# Shaping a nanobody against an ArsR family regulator

A proline set within a helix marks this site on an ArsR family transcriptional regulator from Bacillota. Around it lie leucines and isoleucines, bordered by charged and polar residues. Our binder is a nanobody (VHH). Every structure and binding outcome described here is computed, not measured.

Target: MEENFILEKKKFIENYNLARPIMTILGDEVRQEILLTLIETGGTGGIRVGEIQKRSHVSRSAVSHHLKILLNAGIINMRREGTKNYYYIDFDDSTVKPVILFWQQVEPMLKRCIKERESRG

Starting nanobody: EVQLQASGGGLVQAGGSLRLSCAASRSKYNFLLMGWYRQAPGKQRELVASIDLVGYTIYPDSVKGRFAISRDNAENTVYLQMNSLKPEDTAVYYCNTARSPDLEFWGQGTQVTVSS

Predicted starting complex, target first:
């Protein structure tokens, strides 16, 4: 196994470890449904938990729990008007970029692994 | 812009324990990955423990079972509990945190000395 390939794998794993927590958060079915709802009904201003819950198969408290997770991860944001909280998609570069970078490296790494297996069996 | 303050190092006898802490200055978002590295004189810096935003941890075999990393996302603080310390654990310990692949921050380090 070439020294360059070992270094390439190490960098790939480092990129994976940065992306891993966001991918874990996005891998939840309910959180995916919430994000789709925000996309489909999205405009300026966001929408309230009650409107999200109407399109959801889970309780209002479960929706609120998932919204908190998405907020803390920087995937969505919240705007307050008086006592009303409005939720909207707000992808921060620091949240999205590690995921994009990781997936951009998946195909090259797969090709590299195949090439290494073929050249040294 | 992000500053890391590490503390908790010192001199301890073999078999003893120490707890390191490292507070990051205020940030709008939680850091995706926080961790501890160490460097002994004449050696390369090596990972000791890391923990991501959702609590997934990584330990090298040399410390697995003896060290435990944890984080407080509300305080942007990472902790390293070091038990059953050995003279081989003597090093400068550095905390590290990352926001993205392009943006990571390092503390200045804290000395841990384990006497036999």
């Amino acid at each position: 196994m070439e020294e360059n390939f070992i270094l390439e794998k190490k960098k790939f794993i480092e990129n994976y470890n940065l992306a891993r927590p966001i991918m874990t958060i996005l891998g939840d079915e309910v959180r995916q449904e919430i994000l789709l709802t925000l996309i489909e009904t999205g405009g300026t201003g966001g929408i309230r938990v009650g409107e999200i819950q109407k399109r959801s198969h889970v309780s209002r408290s479960a929706v609120s729990h998932h919204l908190k997770i998405l907020l803390n991860a920087g995937i969505i944001n919240m705007r307050r008007e008086g006592t009303k909280n409005y939720y909207y998609i707000d992808f921060d570069d620091s949240t999205v970029k590690p995921v994009i970078l990781f997936w951009q490296q998946v195909e090259p790494m797969l090709k590299r692994c195949i090439k290494e297996r073929e050249s040294r069996g | 812009e992000v500053q890391l303050q590490a503390s908790g190092g010192g001199l301890v006898q073999a078999g003893g324990s120490l707890r390191l802490s490292c507070a990051a200055s205020r940030s709008k978002y939680n850091f995706l990955l926080m961790g501890w590295y160490r460097q002994a004189p004449g050696k390369q810096r090596e990972l000791v423990a890391s923990i991501d935003l959702v609590g997934y941890t990584i330990y090298p075999d040399s410390v697995k079972g003896r060290f435990a990393i944890s984080r407080d996302n509300a305080e942007n603080t990472v902790y390293l509990q070091m038990n059953s310390l050995k003279p081989e654990d003597t090093a400068v310990y550095y905390c590290n945190t990352a926001r993205s692949p392009d943006l990571e921050f390092w503390g200045q380090g804290t000395q841990v000395t384990v006497s036999s």

Numbering runs sequentially along each chain and follows no antibody scheme. At the start, binder Leu32, Asp52, Leu53 and Val54 surround that proline, target Pro21. Each step makes one or more replacements in the binder and compares the variant with the reference, the best design so far.

## Step 1: p.Tyr29Phe

Problem: How does the p.Tyr29Phe variant bind compared with the reference?

Solution: It is predicted to bind about equally well, so the reference stays. In CDR1, Tyr29 rests against target Gly74 and Asp92 and hydrogen-bonds to the latter. Phenylalanine loses that bond but keeps the packing and adds target Asn72. With other contacts also shifting, the hydroxyl appears dispensable here.

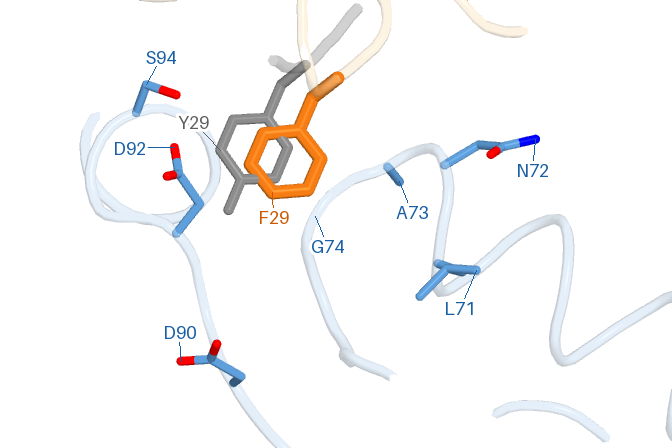
The p.Tyr29Phe replacement near target Asn72, Gly74 and Asp92, with the old side chain gray, the new one orange and target residues blue. Throughout, dashed lines are the polar contacts of just the one model drawn; the discussion ignores those that don't recur across predictions.

## Step 2: p.Ile58Met

Problem: How would p.Ile58Met change engagement with the target?

Solution: Modelled engagement is essentially unchanged, and Ile58 stays. This CDR2 residue only grazes target Asn17. The longer methionine packs against it, and binder Arg99 settles against target Ser94, but these additions seem to be worth little.

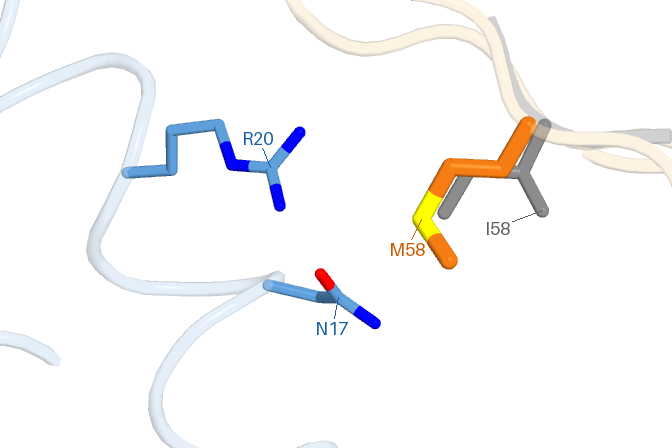
The p.Ile58Met replacement with target Asn17 and Arg20.

## Step 3: p.Asn30Asp + p.Ser100Gly

Problem: What would p.Asn30Asp + p.Ser100Gly do to the interaction?

Solution: The pair is predicted to strengthen it, and this variant becomes the reference. In CDR1, Asn30 hardly reaches target Asn72, whereas Asp30 packs against it and forms a hydrogen bond between their backbones. In CDR3, Gly100 only brushes target Leu18 and Pro98, as serine did.

Binder Asp52 and Arg99 gain salt bridges to target Arg20 and Asp92, respectively, and binder Leu53 trades target Ala73 for Ile25. The loops may be seated better, but neither replacement can take the credit alone.

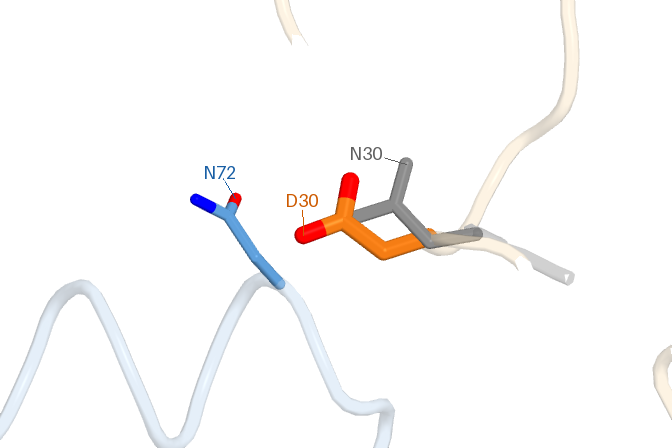
The p.Asn30Asp replacement beside target Asn72.

## Step 4: p.Tyr56Glu

Problem: How would binding shift if the binder took on p.Tyr56Glu?

Solution: It is expected to weaken, so Tyr56 stays. This CDR2 tyrosine lies against target Arg20. Glutamate might seem a natural partner for arginine, yet it makes only glancing contact, and a new contact between binder Leu33 and target Asn17 does not compensate. A broad aromatic face probably suits this arginine better than an opposite charge does.

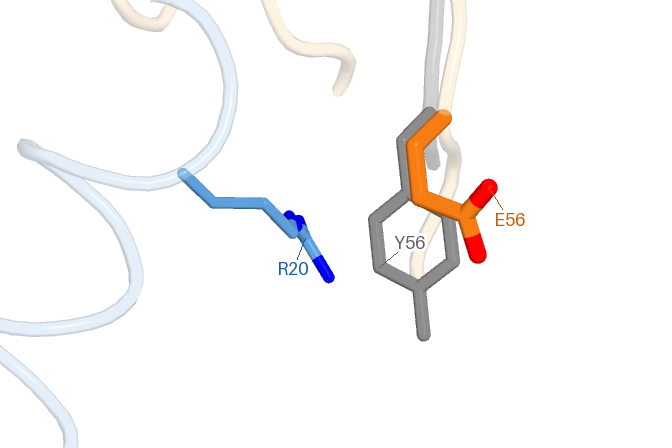
The p.Tyr56Glu replacement beside target Arg20.

## Step 5: p.Leu33Ile

Problem: What happens to predicted affinity with p.Leu33Ile?

Solution: Predicted affinity holds roughly steady, and Leu33 stays. Both side chains at this CDR1 position pack against target Leu18. Isoleucine also reaches target Asn17, while binder Leu32 loses target Pro98. Either hydrophobic shape seems adequate.

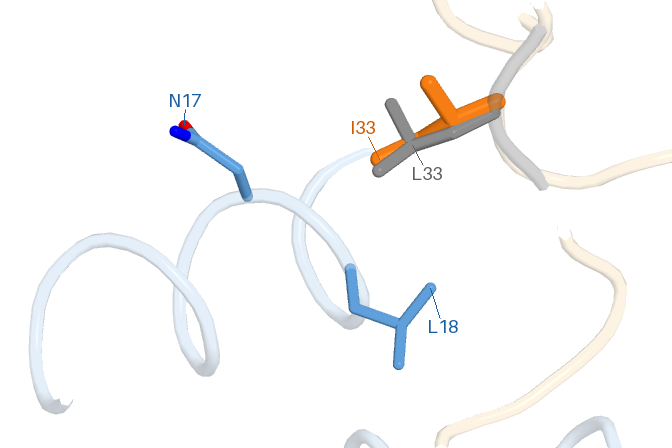
The p.Leu33Ile replacement with target Asn17 and Leu18.

## Step 6: p.Arg99Asn

Problem: Does the p.Arg99Asn variant bind more tightly than the reference?

Solution: No, it is predicted to bind far less tightly and is set aside. From CDR3, Arg99 forms a salt bridge with target Asp92, hydrogen-bonds to target Ser94 and Thr95, and packs against that serine. The asparagine variant has no reliable pose, so its contacts are unknown. A short, neutral amide presumably cannot match arginine's reach and bonding capacity.

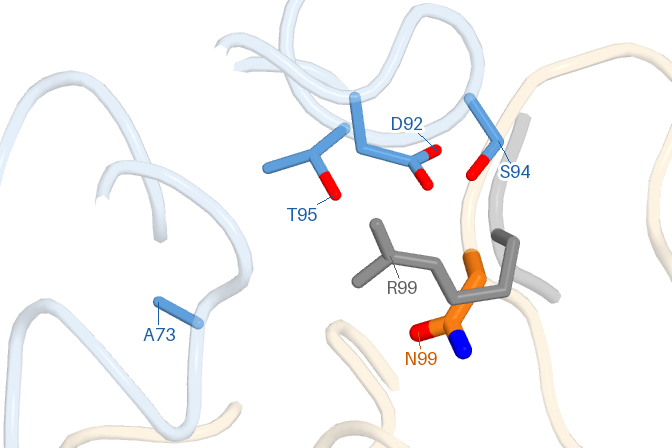
The p.Arg99Asn replacement with target Ala73, Asp92, Ser94 and Thr95.

## Step 7: p.Arg99Thr + p.Gly100Met

Problem: How does the p.Arg99Thr + p.Gly100Met variant compare with the reference?

Solution: Its predicted binding is much weaker, and neither replacement is kept. No convincing placement emerges. Threonine removes the arginine that bonds to target Asp92, Ser94 and Thr95, while methionine adds bulk where glycine skims target Leu18 and Pro98. Step 6 suggests that losing arginine could suffice, leaving methionine's share unknown.

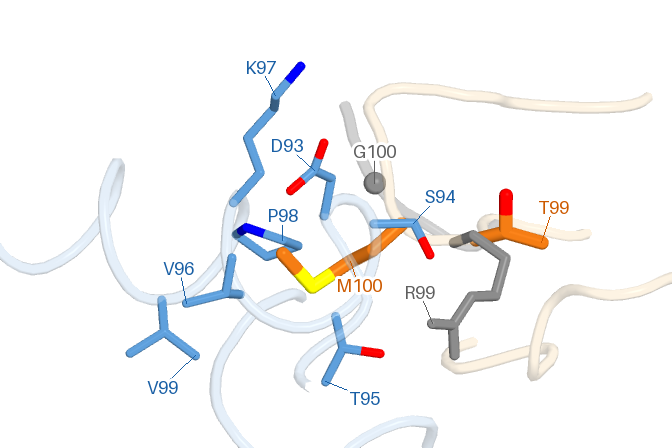
The p.Arg99Thr + p.Gly100Met variant laid onto the reference pose, near target Ser94, Thr95 and Pro98.

## Step 8: p.Pro101Val

Problem: How would p.Pro101Val alter the binder's engagement?

Solution: It strengthens modelled engagement, giving a new reference. In CDR3, Pro101 contacts target Leu18 and Leu101, whereas valine packs against target Lys97 and Pro98. Binder Arg99 also exchanges its salt bridge to target Asp92 for a hydrogen bond to the backbone of target Ala73. Releasing proline's backbone constraint may let the loop settle while keeping a small hydrophobic group against the helix.

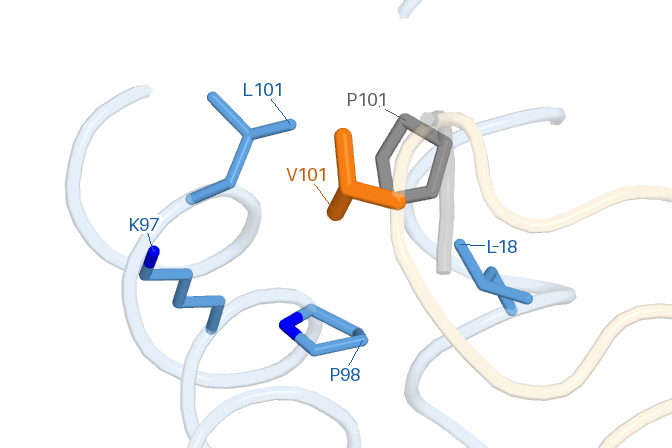
The p.Pro101Val replacement among target Leu18, Lys97, Pro98 and Leu101.

## Step 9: p.Tyr56Asn

Problem: How would p.Tyr56Asn change the interaction with the target?

Solution: It is predicted to weaken it greatly, so Tyr56 remains. The ring that covers target Arg20 is gone, and the variant cannot be placed with confidence. Like glutamate, asparagine is smaller and polar, which supports the inference that this arginine favors an aromatic partner.

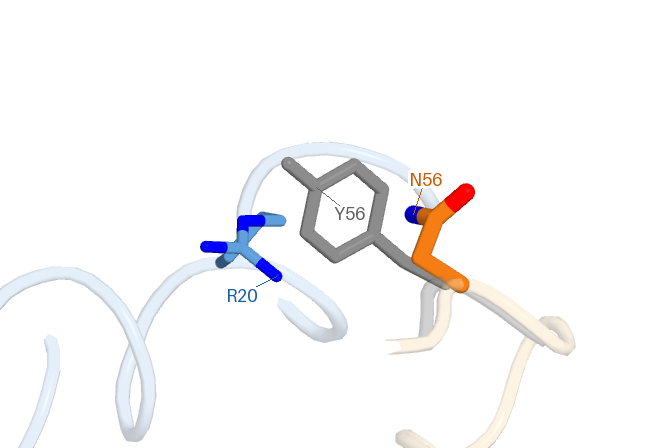
The p.Tyr56Asn variant laid onto the reference pose, beside target Arg20.

## Step 10: p.Tyr29Val

Problem: How would binding respond to p.Tyr29Val?

Solution: Computed binding weakens sharply, and the reference stands. Tyr29 now spreads across target Asn72, Ala73, Gly74 and Asp92, while the valine variant yields no trustworthy pose. Since phenylalanine is tolerated in step 1, the likely requirement is a ring broad enough to cover this patch.

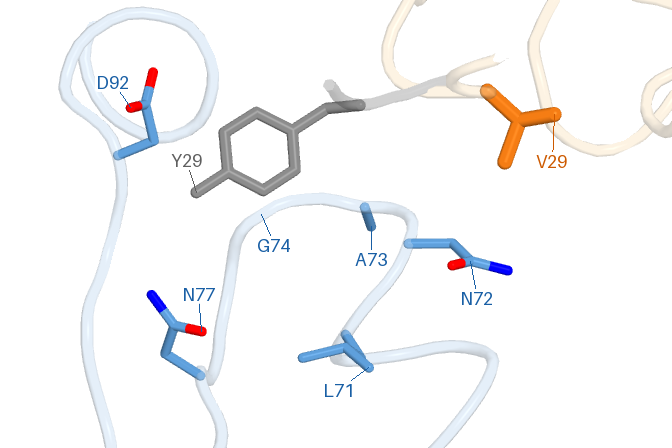
The p.Tyr29Val variant laid onto the reference pose, near target Asn72, Ala73, Gly74 and Asp92.

## Step 11: p.Tyr29Phe + p.Arg99Tyr

Problem: How does predicted affinity change with p.Tyr29Phe + p.Arg99Tyr?

Solution: Predicted affinity falls steeply, and both replacements are dropped. The variant's position on the target is uncertain. Phenylalanine retains a ring at position 29, but tyrosine probably cannot reproduce the hydrogen bonds from Arg99 to target Ala73, Ser94 and Thr95. Position 99 is the likelier cause, although the harmless p.Tyr29Phe result comes from an earlier reference.

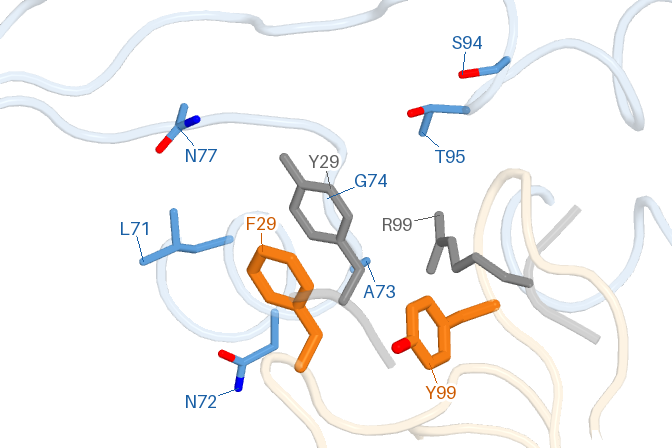
The p.Tyr29Phe + p.Arg99Tyr replacements with target Asn72, Ala73, Gly74, Ser94 and Thr95.

## Step 12: p.Ala98Arg

Problem: Does the p.Ala98Arg variant bind more tightly than the reference?

Solution: Yes, it is predicted to bind more tightly and becomes the reference. In CDR3, Ala98 scarcely reaches target Leu18, while arginine packs against it. No new salt bridge appears, so the benefit plausibly comes from arginine's long hydrocarbon stem covering the leucine.

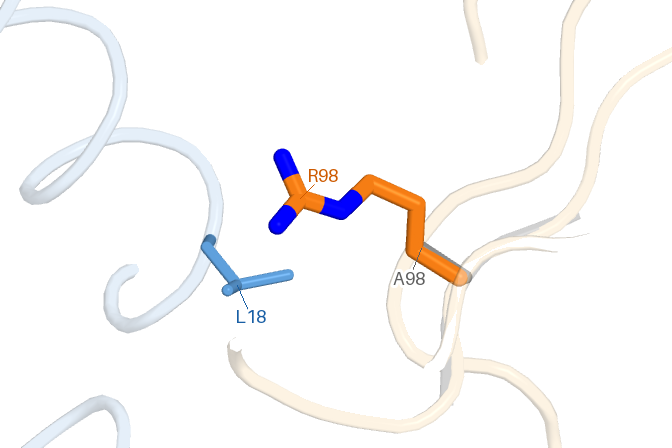
The p.Ala98Arg replacement beside target Leu18.

## Step 13: p.Asp30His

Problem: How does the p.Asp30His variant bind relative to the reference?

Solution: It is expected to bind far more weakly, so Asp30 stays. Histidine still packs against target Asn72, but the backbone hydrogen bond disappears. Binder Tyr29 and Arg99 lose their contacts with target Ala73, and binder Leu53 leaves target Ile25. The bulkier ring may unseat CDR1, with effects spreading to the other loops.

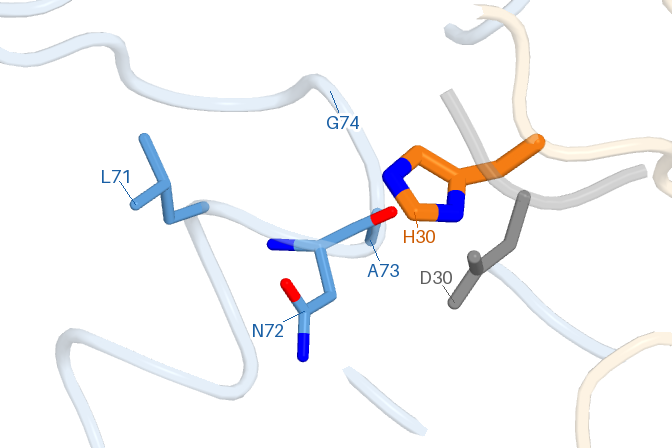
The p.Asp30His replacement near target Leu71, Asn72, Ala73 and Gly74.

## Step 14: p.Val54Phe

Problem: What would p.Val54Phe do to engagement with the target?

Solution: It greatly weakens modelled engagement, and Val54 stays. Both residues at this CDR2 position pack against target Pro21, Thr24 and Ile25. Binder Leu53 loses target Ile25, while binder Leu32 gains target Pro21. These modest changes do not explain so large a loss, though the ring may crowd a surface that valine fits.

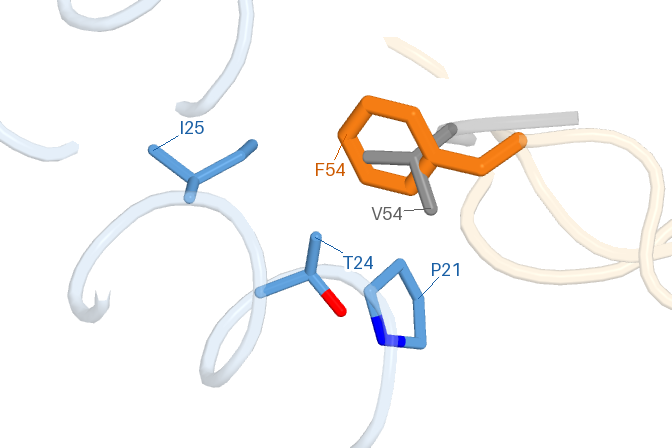
The p.Val54Phe replacement against target Pro21, Thr24 and Ile25.

## Step 15: p.Asp30Val + p.Leu33Gly

Problem: How would p.Asp30Val + p.Leu33Gly affect the interaction?

Solution: The pair is predicted to weaken it severely and is discarded. No dependable pose is found. Valine's branching may disturb the backbone bond to target Asn72, and glycine removes the side chain that packs against target Leu18. Either or both could be responsible.

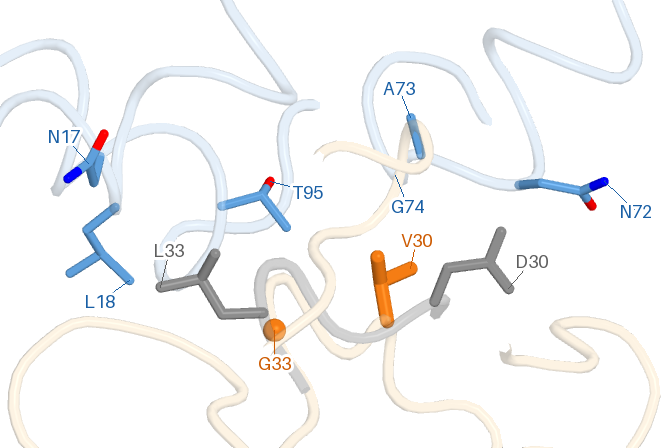
The p.Asp30Val + p.Leu33Gly replacements with target Asn17, Leu18, Asn72 and Ala73.

## Step 16: p.Gly100Phe

Problem: How would binding shift with p.Gly100Phe?

Solution: It is expected to weaken greatly, so Gly100 stays. Phenylalanine packs against target Ser94 and Pro98, which glycine only skims. However, binder Arg99 loses its bond to target Ala73, binder Leu33 leaves target Leu18, and binder Val101 trades target Lys97 for Leu18. The ring seems to gain its contacts by displacing its neighbors.

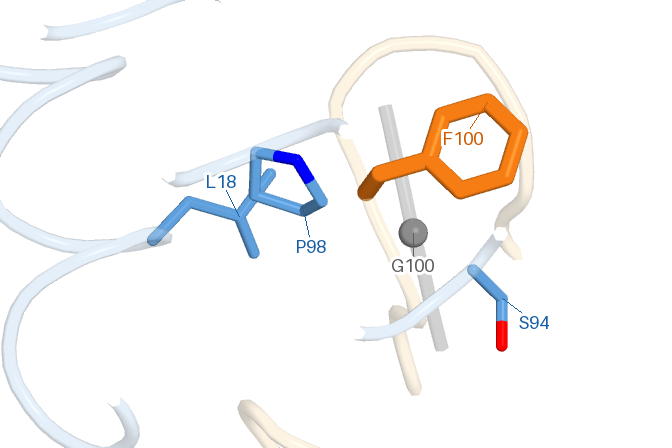
The p.Gly100Phe replacement with target Leu18, Ser94 and Pro98.

## The resulting design

The best design is the reference from step 12, carrying p.Asn30Asp + p.Ala98Arg + p.Ser100Gly + p.Pro101Val. Its predicted binding is far better than that of the starting nanobody, with moderate confidence in the modelled interface.

Final nanobody: EVQLQASGGGLVQAGGSLRLSCAASRSKYDFLLMGWYRQAPGKQRELVASIDLVGYTIYPDSVKGRFAISRDNAENTVYLQMNSLKPEDTAVYYCNTRRGVDLEFWGQGTQVTVSS

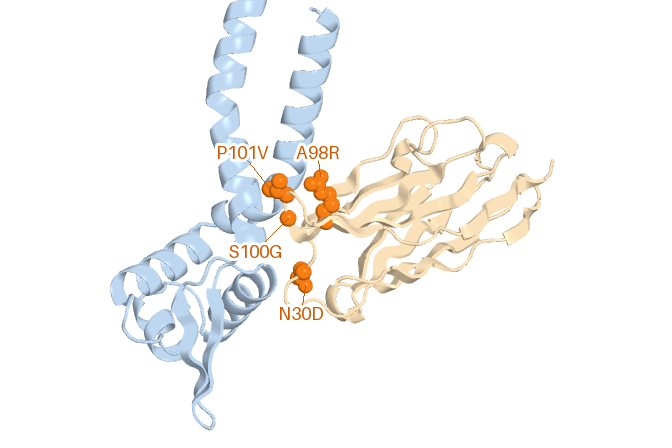
The whole final complex, with the target pale blue, the binder pale orange and side chains that differ from the start as orange spheres.

## What this target wants from a binder

The predictions favor hydrophobic cover for the target's helices. Binder Leu32, Leu53 and Val54 together cover target Leu18, Pro21, Ile22 and Ile25. Target Leu18 also takes leucine or isoleucine at binder position 33 and a long side chain, here arginine, at 98. Binder Val101 suits target Lys97, Pro98 and Leu101.

Around this core, they favor aromatic rings at binder position 29, over target Asn72 to Gly74 and Asp92, and at 56, against target Arg20. Binder Arg99 supplies hydrogen bonds to target Ala73, Ser94 and Thr95, and every variant lacking it fares far worse. Aspartate at binder position 30 and glycine at 100 are favored as a pair.

The predictions argue against replacing Arg99, exchanging the rings at 29 or 56 for smaller side chains, and putting rings at 30, 54 or 100. An added contact appears to help only when the neighboring residues can still sit well on the target.